The target is a Cupin 2 conserved barrel domain-containing protein.

Target sequence: MSLQNILQTFAVINPNKQVSTEIADSSLYQRLNEDYNSFKGCELVSCYTFDKDWDSWEIHPAGDELVILMSGLVTFVIESGVETRETCLSKPGDYVVVPKGHWHTARLSKSSTVLFITPGEDTQHRSA

Starting nanobody, numbered sequentially along the chain: QVQLVETGGGLVQPGGSLKLSCAASGSDISNALSGWYRQAPGKQRELVATMLLSGGTYSEDSVKGRFTISRDNAKNTVYLQMNSLKPEDTAVYYCNALDPSQRYELYWGQGTQVTVSS

Predicted complex (target, then binder):
């Protein structure tokens, strides 16, 4: 087992709770689809830096998502039926659970680094 | 459609340098994630150096300190500076680009040959 850094290498947790590491290069999502049975039952532990509002909304039908602030200031906007809720993550360690099947997006006040634990199977996007 | 064209390959002596270019057309990739890969005869394509989804850059151990990825957004071009070249660096070099605005579409170039030989 070698030392990893989540800013370089993401982690995949498979349905048997085994962890694989995946360099976070431009081909990552292609490999996740091809090498992990279309990501069925898997979780991705990832970390991203954003510097602008998301251009799209996401939905994760396979499970809840953990969204954890590492640095910066970001507001997550989560739909629940006809309502939306905003949760501002402002201190390192702040987190929110995005419930299964809820569209969500992010609004940024400054460059922010965010850690995600995502049930990526069948994730969908829609334009903002 | 985004098209990527690699240039700058060629024949070089051990210890020499080359700078590969990956020019994009058809879309602005100024914030896209790009990487350089290589494939030697009879081997699988391997990562060489890349911009990371998390920010920053990464180079494989076999080229660390010798190869550097960079980008010039004004020219819509990604580069690989290759120094201290060795015969084992001989391969076809490919660039790719992930365009977030195209929802994870990954584009590959056609490749450029680098040959390091006496």
């Amino acid at each position: 087992m070698s030392l990893q850094n989540i800013l370089q290498t993401f982690a995949v947790i498979n349905p048997n709770k085994q962890v694989s590491t995946e360099i976070a290069d431009s081909s990552l999502y292609q490999r996740l689809n091809e090498d992990y049975n279309s990501f069925k039952g898997c979780e991705l532990v990832s970390c991203y830096t954003f510097d602008k509002d998301w251009d799209s909304w996401e939905i994760h039908p396979a499970g809840d998502e953990l969204v954890i602030l590492m640095s910066g200031l970001v507001t997550f906007v989560i739909e629940s039926g006809v309502e939306t809720r905003e949760t501002c993550l402002s201190k390192p360690g702040d987190y929110v659970v995005v419930p299964k099947g809820h569209w969500h997006t992010a609004r940024l006040s400054k460059s922010s680094t965010v850690l995600f634990i995502t049930p990526g199977e069948d994730t969908q996007h829609r334009s903002a | 459609q985004v098209q990527l064209v690699e240039t700058g390959g060629g024949l070089v002596q051990p210890g020499g340098s080359l700078k590969l270019s990956c020019a994009a057309s058809g879309s602005d990739i100024s914030n896209a994630l790009s990487g350089w890969y290589r494939q030697a005869p009879g081997k699988q394509r391997e990562l060489v150096a890349t911009m990371l989804l998390s920010g920053g850059t990464y180079s494989e151990d076999s080229v660390k300190g010798r190869f550097t990825i960079s980008r010039d957004n004004a020219k819509n071009t990604v580069y690989l500076q290759m120094n201290s070249l060795k015969p084992e660096d001989t391969a076809v070099y490919y660039c790719n680009a992930l365009d977030p605005s195209q929802r994870y579409e990954l584009y590959w170039g056609q490749g450029t040959q680098v040959t390091v030989s006496s």

All structures and changes in binding described here were computed, and none was measured.

## Round 1: L106E

The binder's Leu106, in the CDR3 loop, rested against the target's Ser26 and Ser27. The L106E variant was predicted to bind less strongly than the starting design and was dropped. It had no reliable modelled pose. In this arrangement of the two proteins, the site may have been too enclosed for a charge.

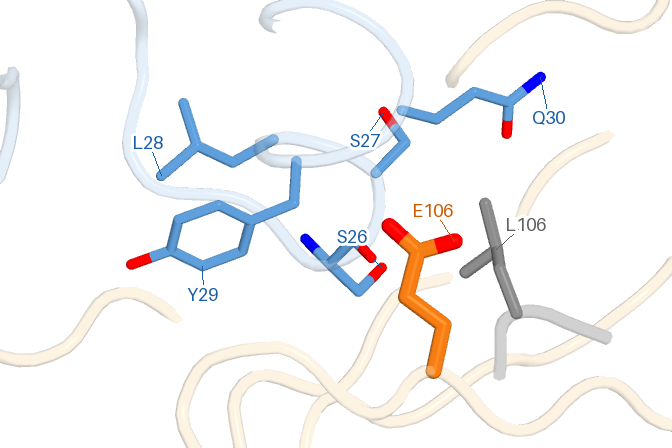
L106E near target Ser26, Ser27 and Gln30, with the old side chain gray, the new one orange and target residues blue. Each close-up shows one of several predicted models, with close polar atoms joined by dashes; only those that persist from model to model count as bonds in the text.

## Round 2: L98M

Leu98 in CDR3 only grazed target Ser26. The L98M form was predicted to perform on a par with the working design, so leucine stayed. Methionine made fuller contact with Ser26, but a small polar residue probably offered it little hydrophobic surface to bury.

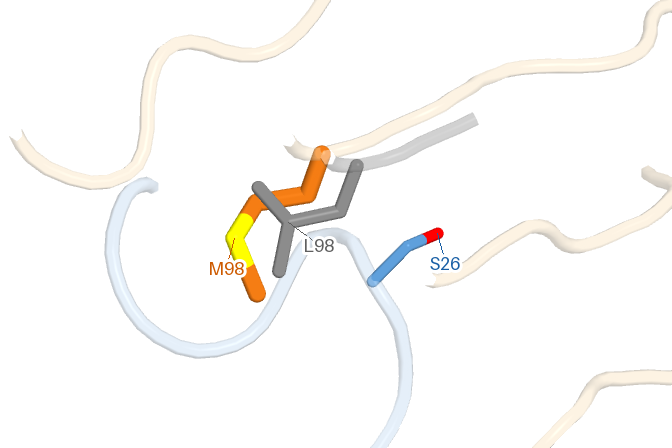
L98M beside target Ser26.

## Round 3: S54Y

Ser54 in CDR2 touched target Leu7 and hydrogen-bonded to its backbone, while its own backbone bonded to target Thr49. Predicted binding was greatly diminished by S54Y, and serine was retained. The variant could not be placed with confidence. A likely explanation is that tyrosine's ring was too large for the space serine occupied.

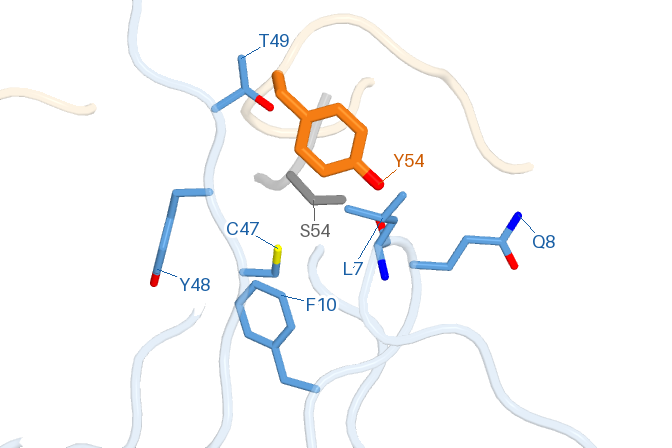
S54Y overlaid on the earlier pose, near target Leu7, Gln8 and Thr49.

## Round 4: L53P+L106F

Leu53 in CDR2 nestled among target Phe10, Ala24, Leu28 and Tyr48, with a backbone-to-backbone hydrogen bond to Ala24. The binder's Leu106 still lay against target Ser26 and Ser27. Following L53P+L106F, the binder was expected to bind far less tightly, and both changes were discarded.

No dependable pose emerged. Proline lacks an amide hydrogen and restricts the backbone, so it may have disrupted the pairing with Ala24, though the phenylalanine could also have contributed.

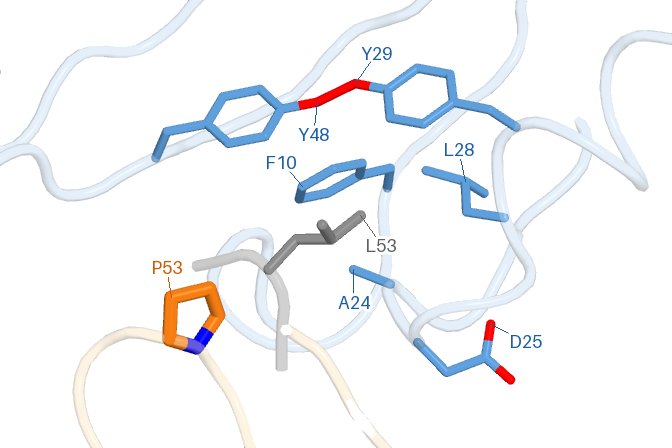
L53P overlaid on the earlier pose, among target Phe10, Ala24, Leu28 and Tyr48.

## Round 5: Q102K+R103F

In CDR3, Gln102 had no lasting contact with the target, and Arg103 leaned on target His125. The binder with Q102K+R103F was predicted to bind more avidly and became the working design.

Lys102 likewise found no steady partner, and Phe103 kept the His125 contact. An aromatic ring may suit that histidine better than arginine does, but the contacts do not reveal which change mattered.

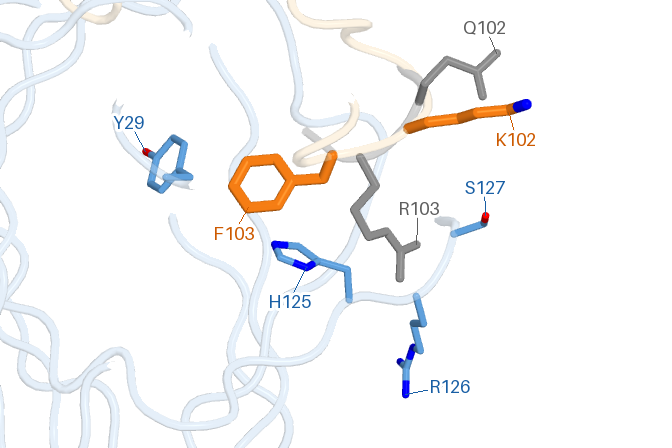
Q102K+R103F near target Tyr29 and His125.

## Round 6: Y104G+E105V

Further along CDR3, Tyr104 lay against target Tyr29, while Glu105 had no consistent partner. The computed verdict on Y104G+E105V was strongly favorable, and both changes were carried forward.

Gly104 only brushed Tyr29, Val105 settled against target His125, and the binder shifted position. In CDR1, Asp28 gained a salt bridge to target Lys52, Asn31 a hydrogen bond to target Asp51, and Leu33 contact with target Ala24. The binder's Tyr37, Leu47 and Leu52 lost their respective contacts with target Asp25, Ile23 and Gln8. Removing a bulky ring and a charge, while adding flexibility, perhaps let the loop seat differently.

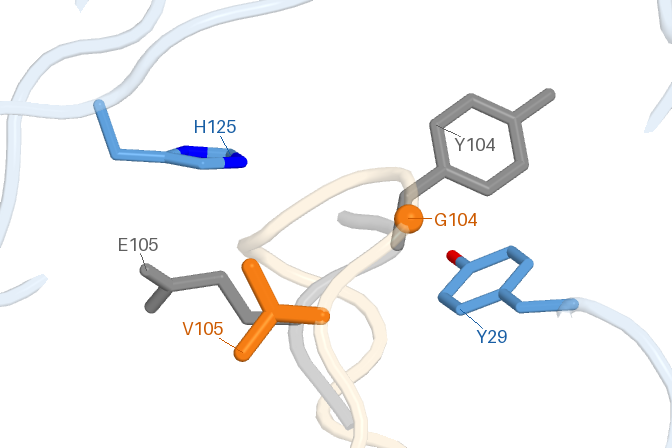
Y104G+E105V near target Tyr29 and His125, with the old binder overlaid on the new pose.

## Round 7: L33R

The binder's Leu33 now covered target Ala24, Asp25 and Ser26. The L33R variant was predicted to bind far less strongly than the working design and was set aside.

Arginine made only glancing contact with Ser26. The binder moved, losing the hydrogen bonds from its Asn31 to target Asp51 and from its Thr50 to Ser26. Despite the nearby aspartate, a long charged side chain apparently fitted poorly.

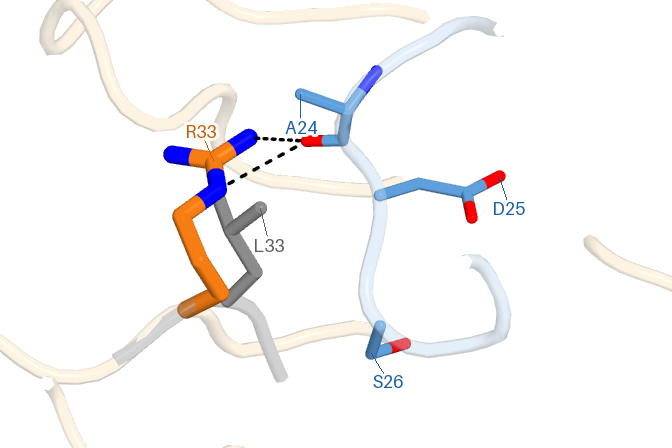
L33R beside target Ala24, Asp25 and Ser26.

## Round 8: S54L+S101A

The binder's Ser54 now touched target Gln8, and Ser101 in CDR3 sat against target Phe50 and Trp54. The S54L+S101A form performed far worse in the predictions, so both serines stayed.

There was no trustworthy pose to inspect. Crowding at position 54 would echo round 3, but the loss of the Ser101 hydroxyl cannot be ruled out as a cause.

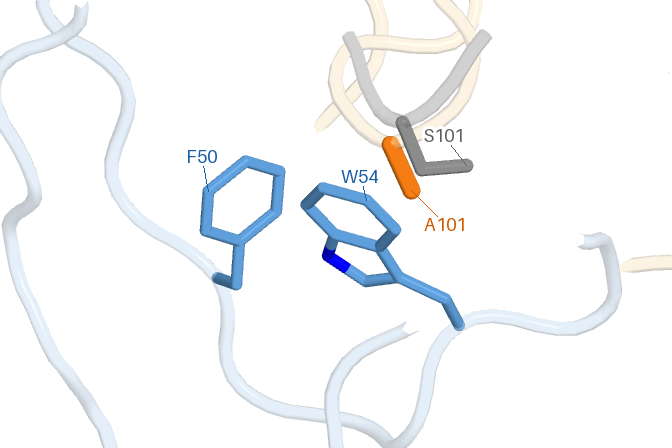
S101A beside target Phe50 and Trp54.

## Round 9: L106E

In the shifted pose, the binder's Leu106 rested on target Tyr29. Predicted binding was enhanced by L106E, which joined the working design.

Glu106 lightly touched target Ser26 and Gln30. The binder's Tyr37 gained a hydrogen bond to Gln30, while its Leu33 lost contact with Ser26. The same change had been unfavorable in round 1. The new pose probably gave glutamate a more suitable polar setting, a reason to revisit substitutions after a binder moves.

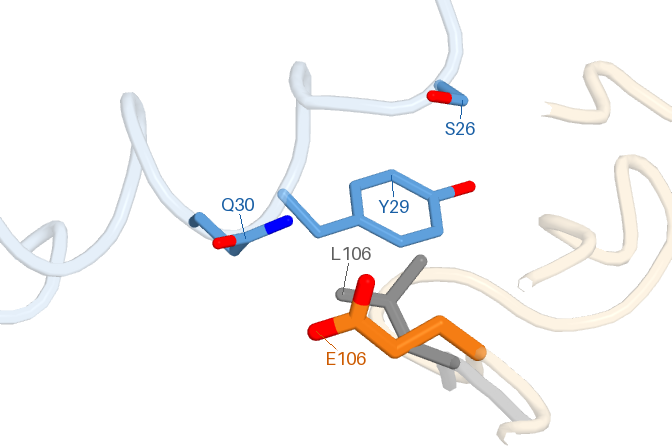
L106E near target Ser26, Tyr29 and Gln30.

## Round 10: P100W

Pro100 in CDR3 sat against target Tyr48 and Phe50. Following P100W, the binder was expected to hold the target less tightly, and proline was kept.

Tryptophan reached the same aromatic residues, but the binder's Tyr37 lost its bond to target Gln30, and its Leu98 parted from target Leu28. Extra bulk, or the loss of proline's rigidity, may have disturbed the surrounding fit.

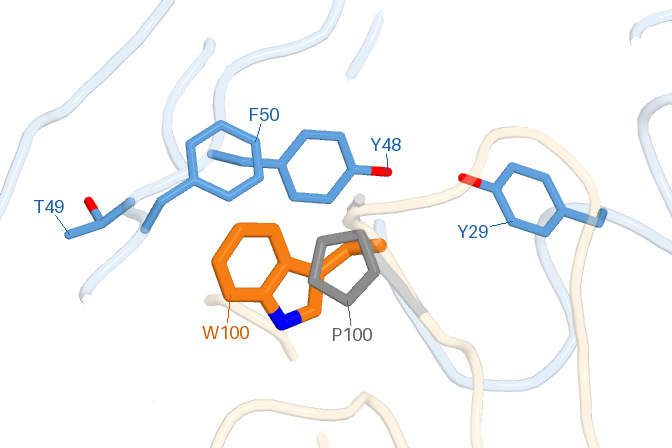
P100W beside target Tyr48 and Phe50.

## Round 11: L33I

The binder's Leu33 was touching target Ala24 and Asp25. With L33I, the binder was predicted to bind about as avidly as the working design, which remained unchanged. Isoleucine kept those contacts and added target Ser26, suggesting that a similarly sized hydrophobic side chain could do the same job.

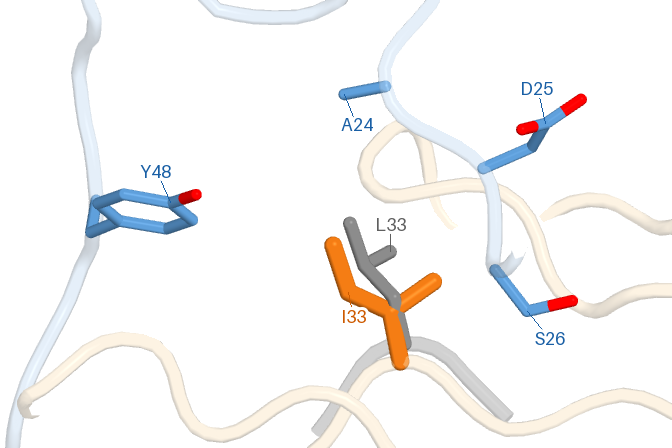
L33I near target Ala24, Asp25, Ser26 and Tyr48.

## Round 12: N31L+L98A

The binder's Asn31 hydrogen-bonded to target Asp51, and its Leu98 contacted target Ser26, Leu28 and Tyr29. The predicted effect of N31L+L98A on binding was favorable, and the pair was adopted.

Leu31 had no persistent contact, and Ala98 retained only Tyr29. However, the backbones of binder Asp28 and Asp99 gained hydrogen bonds to target Lys52 and Tyr29, respectively, and binder Phe103 reached target Leu32. The binder's Tyr37 lost a bond to the Ser26 backbone, and its Pro100 left target Phe50. Alanine may have let CDR3 settle closer, though neither change was tested alone.

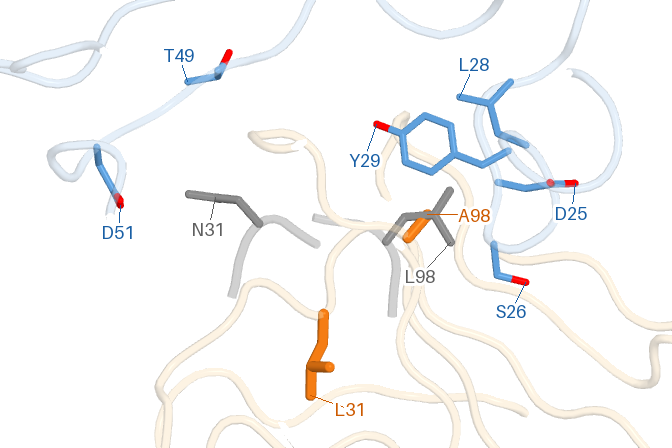
N31L+L98A near target Ser26, Leu28, Tyr29 and Asp51.

## Round 13: L33A

By now, the binder's Leu33 lay against target Ala24, Asp25 and Tyr48. The L33A variant was predicted to bind far less strongly and was not kept.

Alanine reached only Asp25. Binder Leu52 picked up contact with that residue too, but hydrogen bonds from the binder's Asp28, Tyr37 and Thr50 disappeared. Leucine's bulk probably filled a space that helped keep neighboring contacts aligned.

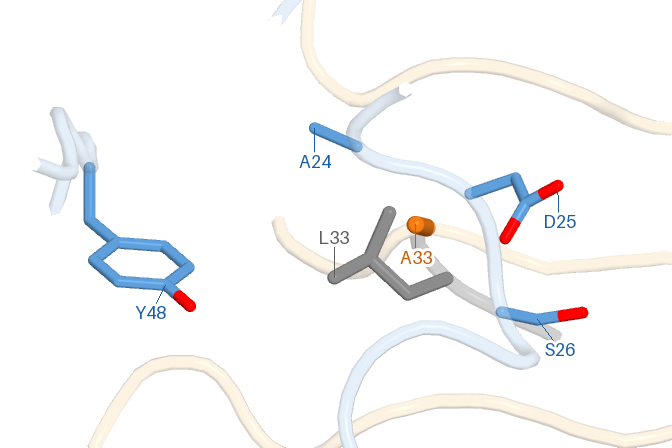
L33A near target Ala24, Asp25 and Tyr48.

## Round 14: K102Q+F103N

The binder's Lys102 now formed a salt bridge with target Asp55 and touched target His125. Its Phe103 was surrounded by target Leu32, Phe39, Leu44, Thr118, Gly120 and Thr123, and bonded through its backbone to target Glu58 and His125. The K102Q+F103N form was predicted to perform far worse and was rejected.

Gln102 traded the salt bridge for a hydrogen bond to target Ser56. Asn103 kept the backbone bonds but left the pocket to bond with target Tyr29, which lost its link to binder Asp99. The new polar contacts apparently could not replace the buried ring and charge pair.

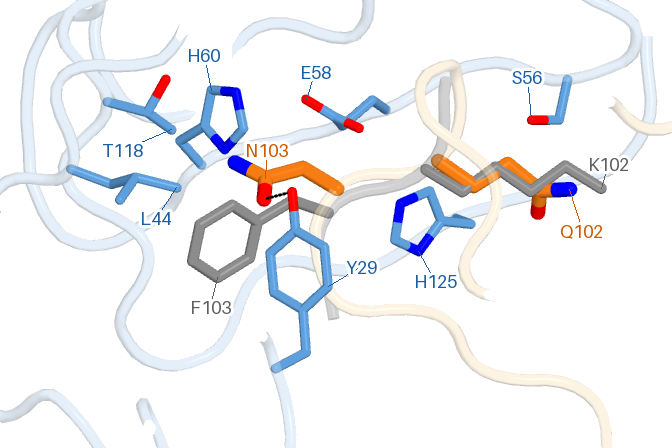
K102Q+F103N among target Tyr29, Leu44, Ser56, Glu58 and His125.

## Round 15: L33F+S34I

In CDR1, Leu33 contacted target Ala24, Asp25 and Tyr48, while Ser34 skimmed target Ser26. Predicted binding was essentially unaffected by L33F+S34I, and the working design stood.

Phe33 added target Phe10, and Ile34 still only skimmed Ser26. Gains in CDR3 came alongside the loss of binder Asp28's bonds to target Lys52 and a bond from binder Thr50 to Ser26. These effects may have cancelled out.

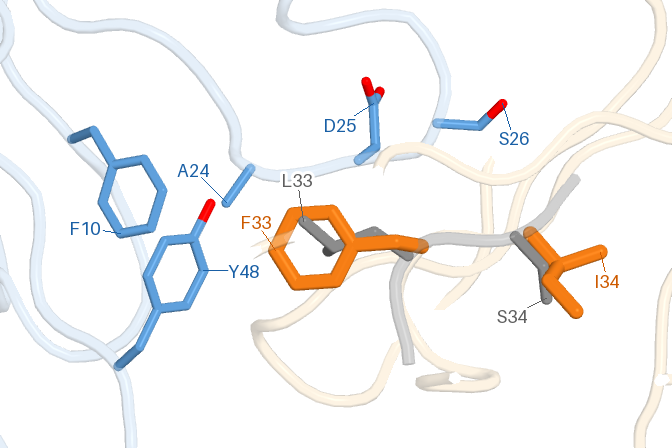
L33F+S34I near target Phe10, Ala24, Ser26 and Tyr48.

## Round 16: K102F+E106S

The binder's Lys102 paired with target Asp55 and touched target His125, and its Glu106 now hydrogen-bonded to target Gln30. Computed binding was sharply diminished by K102F+E106S, so neither change was retained.

Phe102 lay against target Glu58 and Thr118 and made a backbone bond to His125, but the salt bridge was gone. Ser106 scarcely reached target Ser26 and Gln30. Either lost polar interaction could explain the decline.

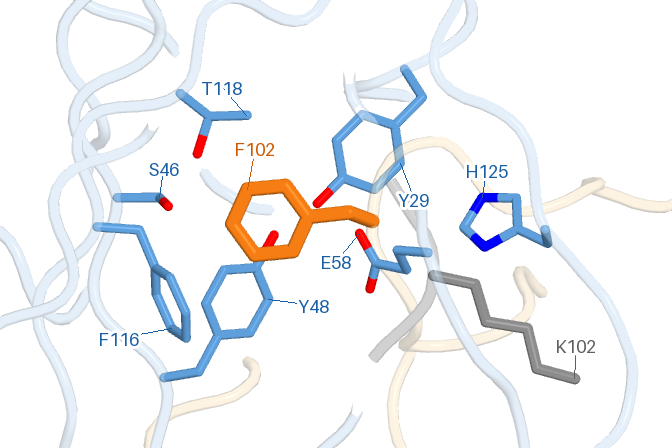
K102F near target Glu58, Thr118 and His125.

## Round 17: L33R+F103W

The binder's Leu33 rested on target Ala24, Asp25 and Tyr48, and its Phe103 filled the pocket around target Phe39 and Leu44. With L33R+F103W, the binder was expected to bind far less avidly, and the pair was dropped.

Its placement on the target was uncertain. Arginine had been damaging alone in round 7 and may account for the result, leaving open whether the pocket accepts tryptophan.

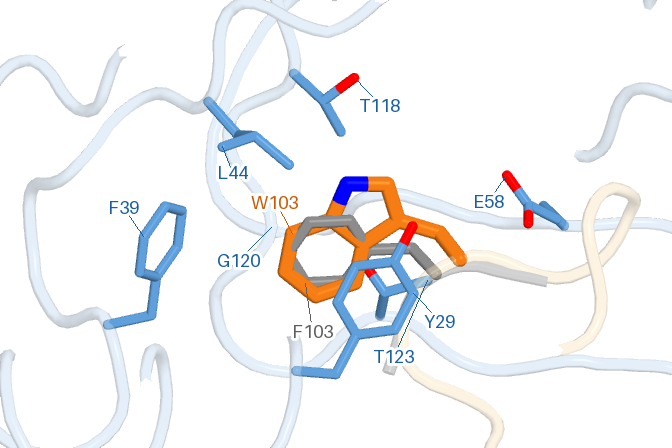
F103W among target Phe39, Leu44, Thr118 and Thr123.

## The final design

The best design overall came from round 12, carrying N31L+L98A+Q102K+R103F+Y104G+E105V+L106E. It was predicted to bind far better than the starting nanobody, with a confidently modelled interface.

Final sequence: QVQLVETGGGLVQPGGSLKLSCAASGSDISLALSGWYRQAPGKQRELVATMLLSGGTYSEDSVKGRFTISRDNAKNTVYLQMNSLKPEDTAVYYCNAADPSKFGVEYWGQGTQVTVSS

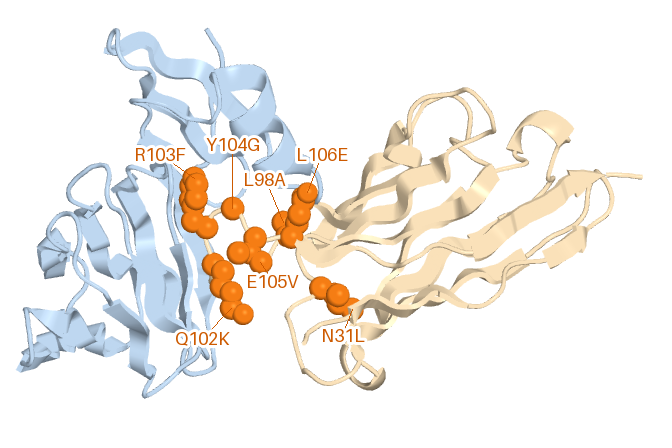
The final complex, with the target pale blue, the binder pale orange and side chains that differ from the start as orange spheres.

## What this target wants

In the binder's CDR3, the predictions favor Phe103 in the largely hydrophobic pocket, a positive Lys102 facing target Asp55, and, in the final pose, Glu106 reaching target Gln30. They also favor small residues at 98 and 104, proline at 100 and valine against target His125, although much of this evidence came from paired changes.

Elsewhere on the binder, they favor a substantial hydrophobic side chain at 33, with leucine and isoleucine serving about equally. Leu53 supplies hydrophobic contact and backbone pairing with target Ala24, Asp28 pairs with target Lys52, and Tyr37 and Thr50 provide hydrogen bonds around target Ser26.

The predictions argue against arginine or alanine at 33, bulk at 54 and tryptophan at 100. More tentatively, they disfavor proline at 53 and changes that sacrifice the charge at 102 or the buried ring at 103.